# Design review: a nanobody against Polaribacter dihydroorotase

Target, dihydroorotase from Polaribacter (possibly a single domain): MKSYLITVLIVLGSLSLNAQETKIEVKKGDIFEIVKPSGNNYKHINFPRKNIILKKGGVLTNQTVNGKEVIVTKVTKKNNGSTKIKVKPTDGTGFYKVIKSVSINFEEAIKSGEIRVKEDS

Starting nanobody, numbered sequentially along the chain: QVQLVESGGGLVQAGGSLRLSCAASGRTFSIRIMGWFRQAPGKEREFVAAIILKINFPYYADSVKGRFTISRDNAKNTVYLQMNSLKPEDTAVYYCAADRDSLPEEFIERPDYWGQGTQVTVSS

Computed backbone of the complex, before any changes:
């Protein structure tokens, strides 16, 4: 009797683990690092247009955002399976000095390397 | 150091399925991407599939999209490659690889760690 129960549980457990679809795991409070843009500008981090940043008194160099740690404040999952996250800098500064938060097209930003997971000790 | 050990390779008929496993051991806490490459005789090693472990984010070479699925176990030390609808062109040695960074293109170009490989042969 015991061996039959163990066998059934092992088979069901194995099938469940192997059959489970992979879902991207991002949540409020997760921390990422902004890396270099893939071109002259970030393509998947939705910073305001240049003239808006300047009007607010900001600094337009990507060097003020490259290397910043950001924390997820909101996650929005769209019907097509894509994910948008809202982030702010963890150090309380602004992006380009003046922009408090931005949205990120998460899958594209991860895939292109514009952001990376921050788990370094 | 990290050691990667593949298993599950073998001979299978075209149209069939096979599931590869890769177990990581050693200093696995530093691993952020695990995935698979393959090398057919006389060909360069090519990227197949990978997963960014913390966010459970898989990505694939175009040649295997829709046929292959990468997944991880709950312990995050083992990844699987489910290979369906296999073709003779999928015949290769399959290598597990791992990287300490979470940047997908750097993994494709040069991962930090390699396994020894497991043979997959798809007969027509």
């Amino acid at each position: 009797m015991k061996s039959y129960l163990i066998t059934v549980l092992i088979v069901l457990g194995s099938l469940s683990l192997n059959a489970q679809e992979t879902k991207i795991e991002v949540k409020k409070g997760d921390i990422f690092e902004i890396v270099k843009p893939s071109g002259n500008n970030y393509k998947h981090i939705n910073f305001p247009r240049k003239n808006i940043i300047l009007k607010k008194g900001g600094v337009l160099t990507n060097q003020t955002v490259n290397g910043k740690e950001v924390i997820v404040t909101k996650v929005t999952k769209k019907n097509n399976g894509s994910t948008k996250i809202k982030v702010k800098p963890t150090d309380g500064t602004g992006f380009y000095k003046v922009i408090k938060s931005v949205s990120i097209n998460f899958e594209e930003a991860i895939k292109s390397g514009e952001i990376r997971v921050k788990e370094d000790s | 150091q990290v050691q990667l050990v593949e298993s599950g390779g073998g001979l299978v008929q075209a149209g069939g399925s096979l599931r590869l496993s890769c177990a990581a051991s050693g200093r696995t806490f530093s691993i952020r991407i695990m995935g698979w490459f393959r090398q057919a005789p006389g060909k360069e090693r090519e990227f197949v599939a990978a997963i960014i472990l913390k966010i459970n984010f898989p990505y694939y070479a175009d040649s295997v999209k829709g046929r292959f699925t990468i997944s991880r176990d709950n312990a995050k030390n083992t990844v699987y490659l489910q290979m369906n609808s296999l073709k003779p062109e999928d015949t290769a040695v399959y290598y597990c690889a791992a990287d300490r960074d979470s940047l997908p293109e750097e993994f494709i170009e040069r991962p930090d760690y390699w396994g020894q490989g497991t043979q997959v042969t798809v007969s027509s």

All structures and outcomes here came from computation, and none was measured.

## R32Y

Relative to the starting design, which was the first reference (the best design so far), R32Y was predicted to bind worse. In CDR1, R32 had rested against the target's E119. The tyrosine lay against target V117 instead and hydrogen-bonded to its backbone. Meanwhile, binder S102 lost its own hydrogen bond and packing with V117, and binder D101 traded its salt bridge with target R116 for a backbone hydrogen bond. The ring may have taken a site that CDR3 used better. R32 was kept.

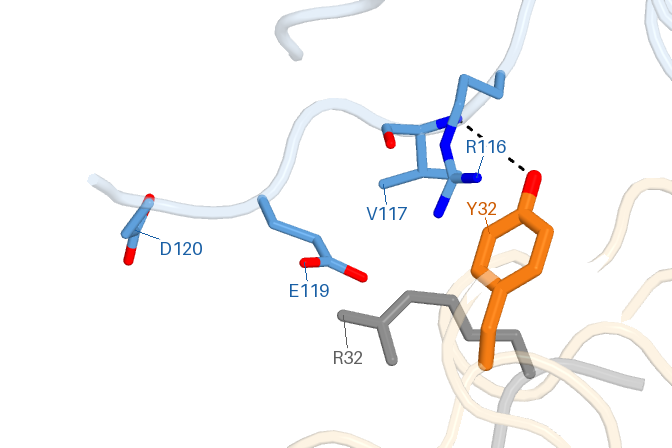
R32Y near target R116, V117, E119 and D120, with the old side chain in gray, the new one in orange and target residues in blue. Each close-up shows one of several predicted models, with close polar atoms joined by dashes; the discussion ignores those that don't recur across predictions.

## K54H

K54H pushed predicted binding sharply downward. In CDR2, K54 had lain against the target's V117, and with histidine the complex could not be modelled reliably. A short, rigid ring may be a poor substitute for lysine's flexible hydrocarbon stem beside a valine, though there were no dependable contacts to confirm this. The reference was unchanged.

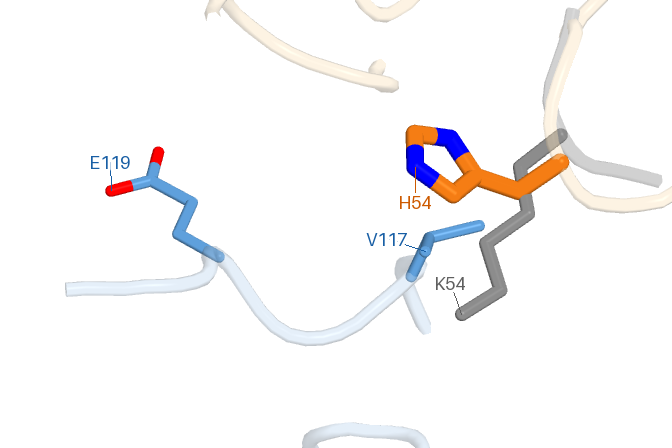
K54H with target V117 and E119.

## N56T

Predicted binding with N56T worsened. The CDR2 asparagine had hydrogen-bonded to the backbone of target K23 while touching target E25. Threonine kept only the E25 contact, and the salt bridge from the binder's framework R72 to E25 also disappeared. Its shorter, branched side chain probably could not reach the backbone as the amide had, and N56 stayed.

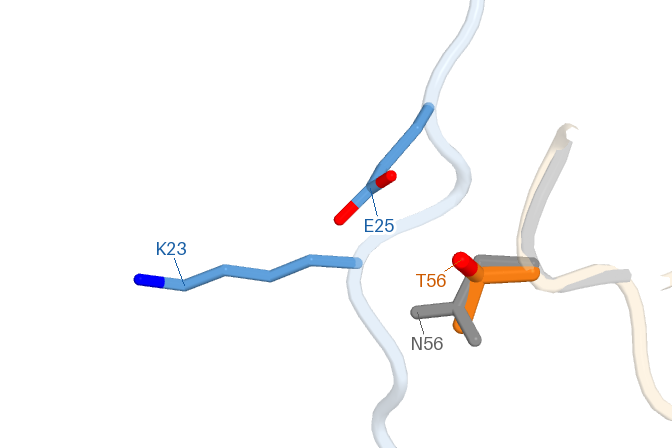
N56T near target K23 and E25, with the old binder laid onto the new pose.

## I55F, N56D and D101E

The modelled interface after I55F, N56D and D101E was far less stable, with no trustworthy binding mode. In CDR2, I55 had nestled among the target's F32, F106, I110 and V117, its backbone hydrogen-bonded to that of target E25. Phenylalanine added bulk to that hydrophobic cluster, aspartate at 56 brought a negative charge beside E25, and glutamate lengthened the CDR3 side chain that had paired with target R116. Crowding and repulsion were both plausible, but the loss could not be assigned to any one mutation. None was retained.

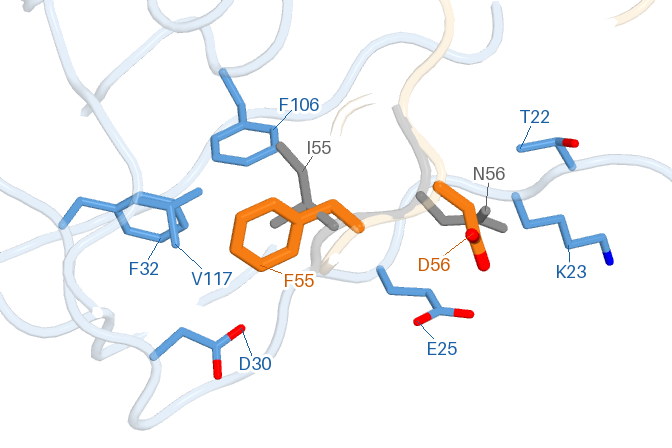
I55F and N56D near target K23, E25, F32, F106 and V117, with the variant laid onto the earlier design's pose.

## I55M

The I55M variant was predicted to bind the target far less tightly than the reference. Here the isoleucine was replaced alone, by another hydrophobic residue, and still no reliable complex emerged. This suggested that the patch formed by target F32, F106, I110 and V117 was sensitive to shape as well as hydrophobicity. Methionine is longer, unbranched and more flexible, and may have fitted less snugly. I55 remained.

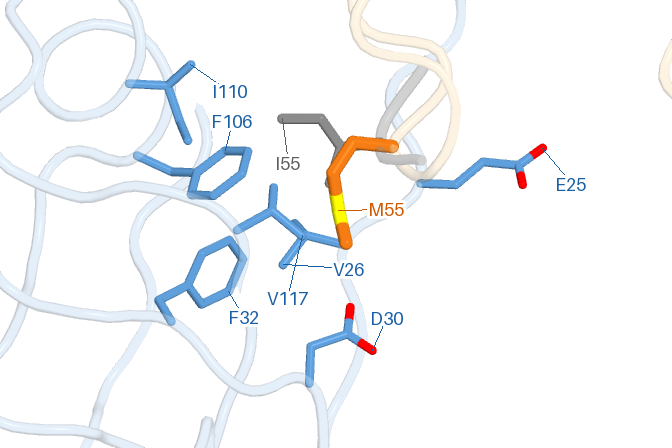
I55M among target E25, F32, F106, I110 and V117.

## F57Y, P58T and D101N

For the variant with F57Y, P58T and D101N, the predicted result was a loss relative to the reference. In CDR2, F57 had bridged target I24 and the helix residues E107 and I110. Tyrosine stayed on the helix and reached K111, but left I24. Threonine at 58 touched target T22, as proline had. Asparagine at 101 gave up the salt bridge with target R116 and only grazed E119.

Elsewhere in the binder, N56 gained a hydrogen bond to target E25, R72 lost its salt bridge to E25, and P104 came away from target K111. Weaker hydrophobic packing may have contributed, but the mutations were not separated, and all were dropped.

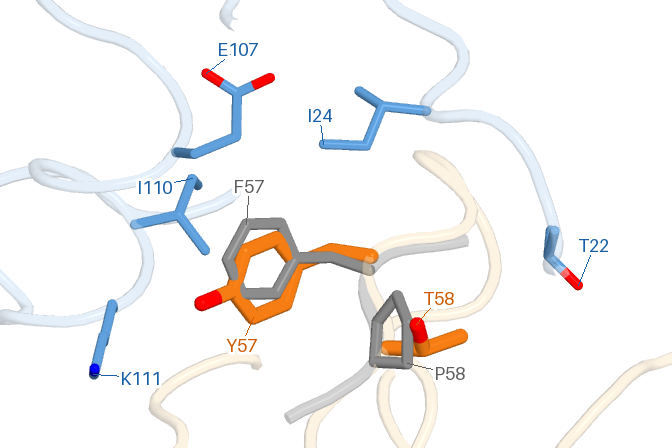
F57Y and P58T with target T22, I24, E107, I110 and K111.

## L103F

Compared with the reference, L103F was expected to bind much worse. The CDR3 leucine had sat against the target's G113 and R116, and the phenylalanine variant could not be placed with confidence. Packing against a glycine brings a side chain close to the target's backbone, which may have left too little room for a rigid ring. Leucine was kept.

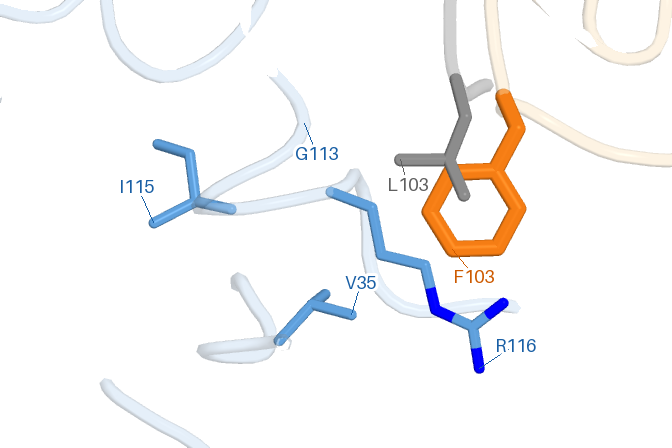
L103F beside target V35, G113, I115 and R116.

## D101S

D101S moved predicted binding upward. The mutation removed the salt bridge with target R116 and left a serine that only brushed target E119. The binder shifted on the target, also losing the bridge from its R72 to target E25 and the packing of its S102 on target V117.

These lost contacts did not explain the gain. One possibility was that an aspartate so near the target's acidic E119 and D120 cost more than its pairing with R116 returned. Neither salt bridge was evidently essential in the model, and this variant became the reference.

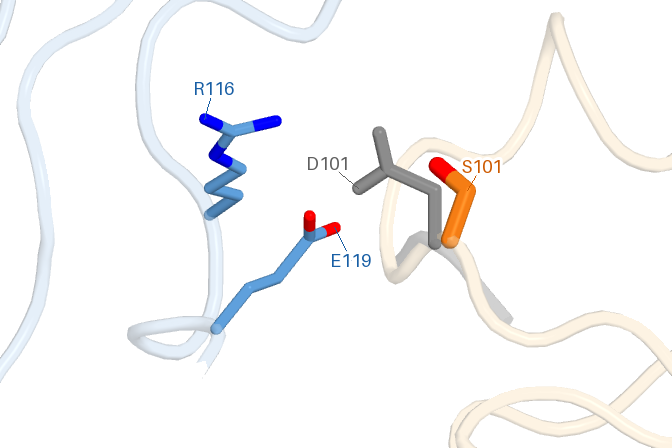
D101S with target R116 and E119.

## I55L, F57L and L103R

With I55L, F57L and L103R together, predicted binding worsened. Both new leucines kept the target partners of the residues they replaced, including the backbone pairing of position 55 with E25. Arginine at 103 lost the contact with target G113 and set its positive charge beside target R116. The binder shifted: its K54 left target V117, its P104 moved from target K111 to I110, and its Y59 met K111.

Repulsion from R116 was a reasonable suspect, although the leucines may also have filled their sites less well. The D101S design remained the reference.

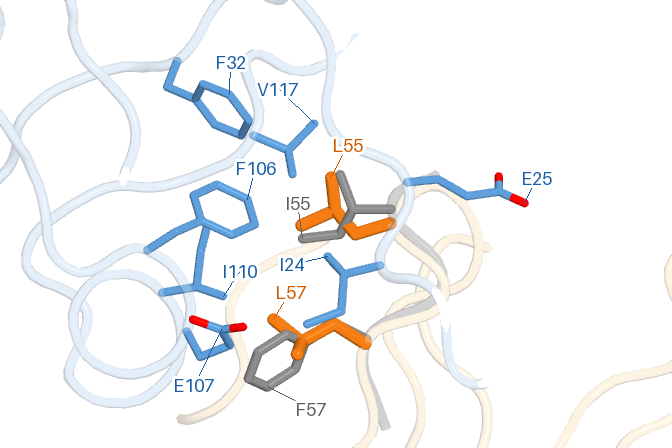
I55L and F57L against target I24, E25, F32, F106, E107, I110 and V117.

## E105H

After E105H, the modelled interface was plausibly more stable. Neither glutamate nor histidine at this CDR3 position made a consistent contact with the target, so contacts offered no explanation. Removing a negative charge may have helped at a distance or altered the loop's preferred shape. E105H joined D101S in the reference.

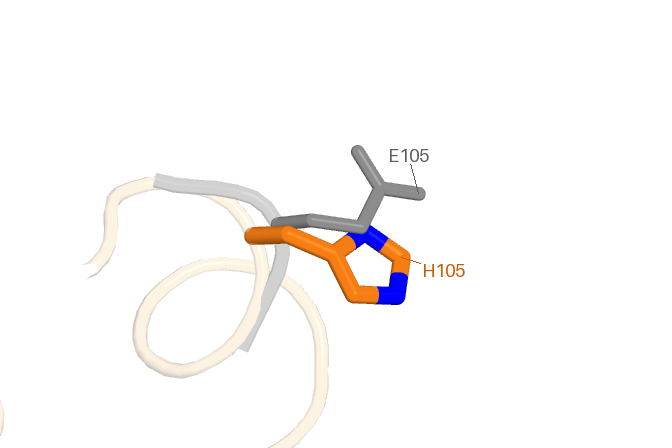
E105H, with no target residue close enough to be drawn.

## R32K, R100H and S101R

The variant carrying R32K, R100H and S101R was predicted to bind more tightly than the reference. Where R32 had rested on target E119, lysine formed a salt bridge with target D120. Arginine at 101 settled against E119, which serine had only skimmed, while position 100 stayed at the margin of E119 as either arginine or histidine. The binder's E106 now lay near E119, a potentially repulsive pairing.

The new arrangement of positive side chains seemed to suit this acidic stretch of the target, though this variant alone could not apportion the credit. All three mutations were carried forward.

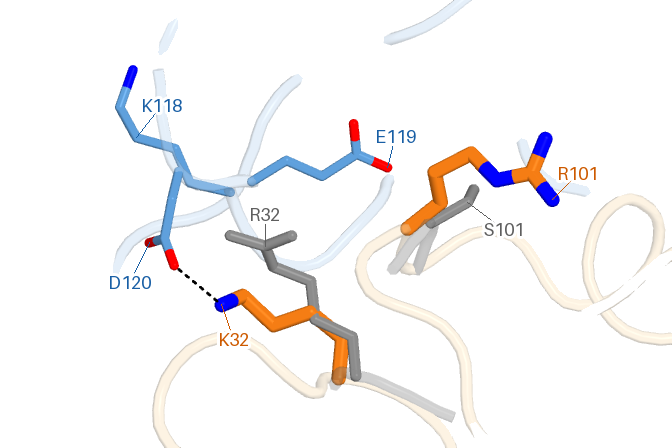
R32K and S101R near target K118, E119 and D120.

## R101S

For R101S, which restored the serine, the predicted result was a loss against the new reference. Position 101 no longer held any steady contact with the target. Binder K32 also lost its salt bridge to target D120, and binder S102 lost its packing on V117 and a hydrogen bond to E119. This isolated a contribution from the arginine, which may have held the target's acidic segment where the other binder residues could engage it. R101 was retained.

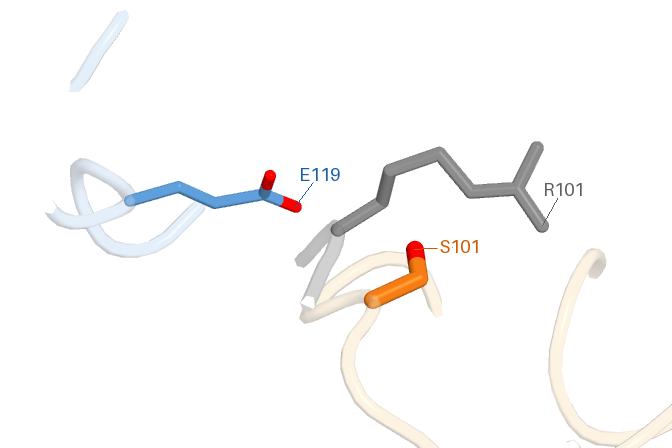
R101S with target E119.

## K32Y

Relative to the reference, K32Y was predicted to bind far worse. The salt bridge with target D120 vanished, and tyrosine lay against target R116 and V117, hydrogen-bonding to the V117 backbone. As with R32Y, binder S102 lost its hold on V117. Binder R101 moved from target E119 to R116, gaining a backbone hydrogen bond but approaching a like charge, and binder P104 touched target K111. The new contacts apparently could not make up for the disruption of CDR3 and the lost charge pairing, so K32 stayed.

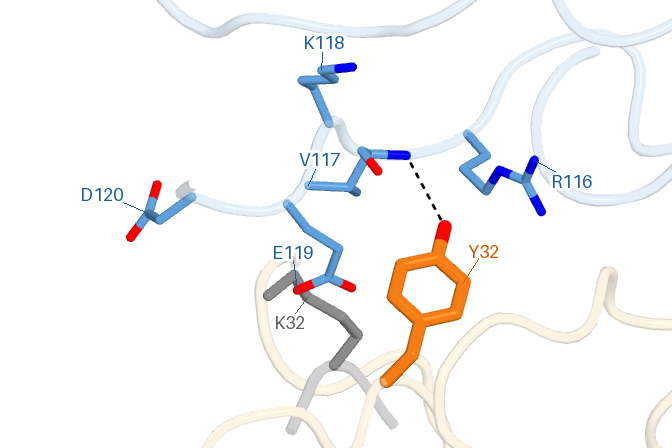
K32Y with target R116, V117, K118, E119 and D120.

## S30R, K32Y and R101S

Together, S30R, K32Y and R101S left predicted binding about where it was, although the last two had each been unfavorable alone. In CDR1, S30 had hardly reached target D120, whereas arginine hydrogen-bonded to the backbone of target S121. Y32 gave up lysine's salt bridge, but this time lay against target V117 and E119 and bonded to the backbone of D120. Serine at 101 made only glancing contact with E119.

Binder S102 kept its hold on V117 and gained packing on E119, and binder E106 was no longer close to that like charge. The tyrosine's effect thus seemed to depend on its neighbors and on whether it displaced S102. With no net gain, the reference stood.

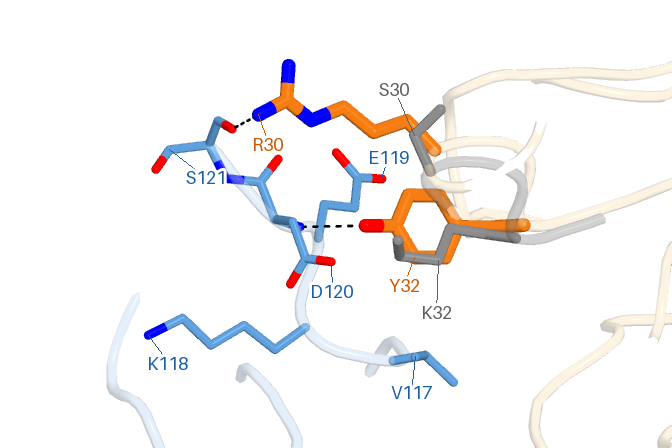
K32Y and S30R along target V117, K118, E119, D120 and S121.

## S30R

Predicted binding with S30R alone held roughly steady. Like serine, arginine stayed at the fringe of target D120, and the hydrogen bond to target S121 did not appear. A positive charge near the acidic segment apparently added little without a settled contact. The mutation was not adopted.

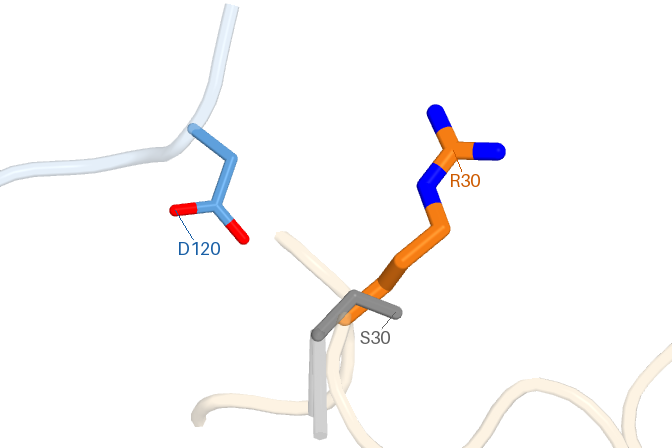
S30R with target D120.

## I55S, F57W and S102G

The interface after I55S, F57W and S102G was predicted to be far less stable, and no dependable structure was obtained. Serine put a small polar group where I55 had filled the hydrophobic patch. Tryptophan enlarged the ring that had fitted against target I24, E107 and I110. Glycine removed the hydroxyl and added flexibility at position 102, which had hydrogen-bonded to target V117 and E119. Any of these could have been responsible, and the reference was kept.

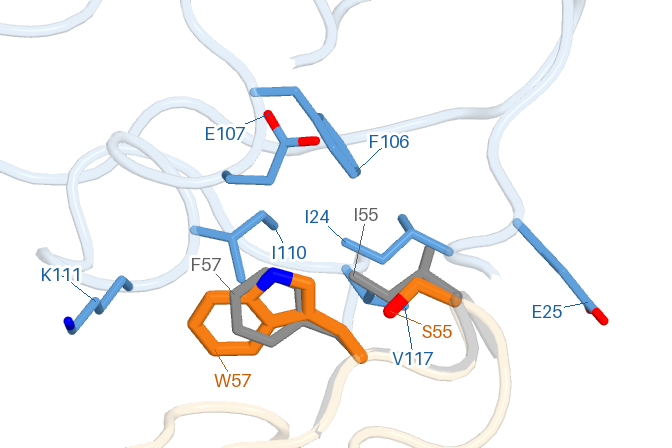
F57W and I55S near target I24, E25, F106, E107, I110 and V117, with the variant laid onto the earlier design's pose.

## The final design

The best design overall carried R32K, R100H, D101R (by way of serine) and E105H. Its interface was modelled with confidence, and it was predicted to bind far better than the start.

Final sequence: QVQLVESGGGLVQAGGSLRLSCAASGRTFSIKIMGWFRQAPGKEREFVAAIILKINFPYYADSVKGRFTISRDNAKNTVYLQMNSLKPEDTAVYYCAADHRSLPHEFIERPDYWGQGTQVTVSS

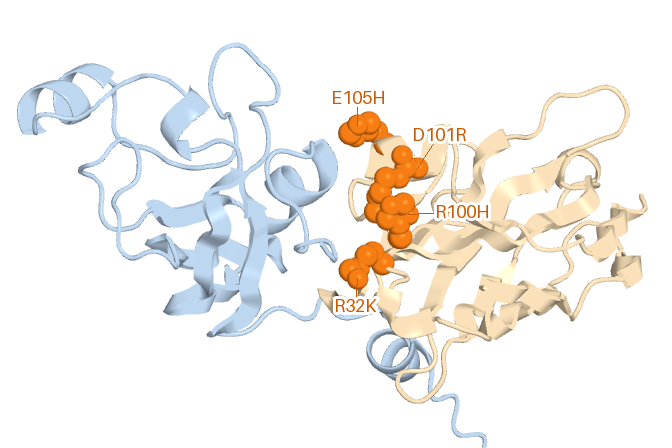
The whole final complex, with the target in pale blue, the binder in pale orange and the side chains that differ from the start as orange spheres.

## What this target wants from a binder

The predictions favored keeping CDR2 intact. Its center was the compact, branched I55, seated among target F32, F106, I110 and V117 and paired by backbone to E25. Around it, the binder used the flexible K54 against V117, the N56 amide to reach the K23 backbone, and F57 across I24, E107 and I110. In CDR3, the small, polar S102 bonded to target V117 and E119, and the aliphatic L103 fitted against V35, G113 and R116.

At the target's acidic end, the predictions favored lysine at binder position 32 for D120 and arginine at 101 for E119. Histidine was preferred to glutamate at 105, without a direct contact. Like charges remained between binder K65 and target K111, and between binder E106 and target E119, but neither binder residue was mutated.

The predictions argued against histidine at 54, methionine at 55, threonine at 56, aspartate at 101 and phenylalanine at 103. They also disfavored tyrosine at 32 unless neighboring changes let it sit without displacing S102.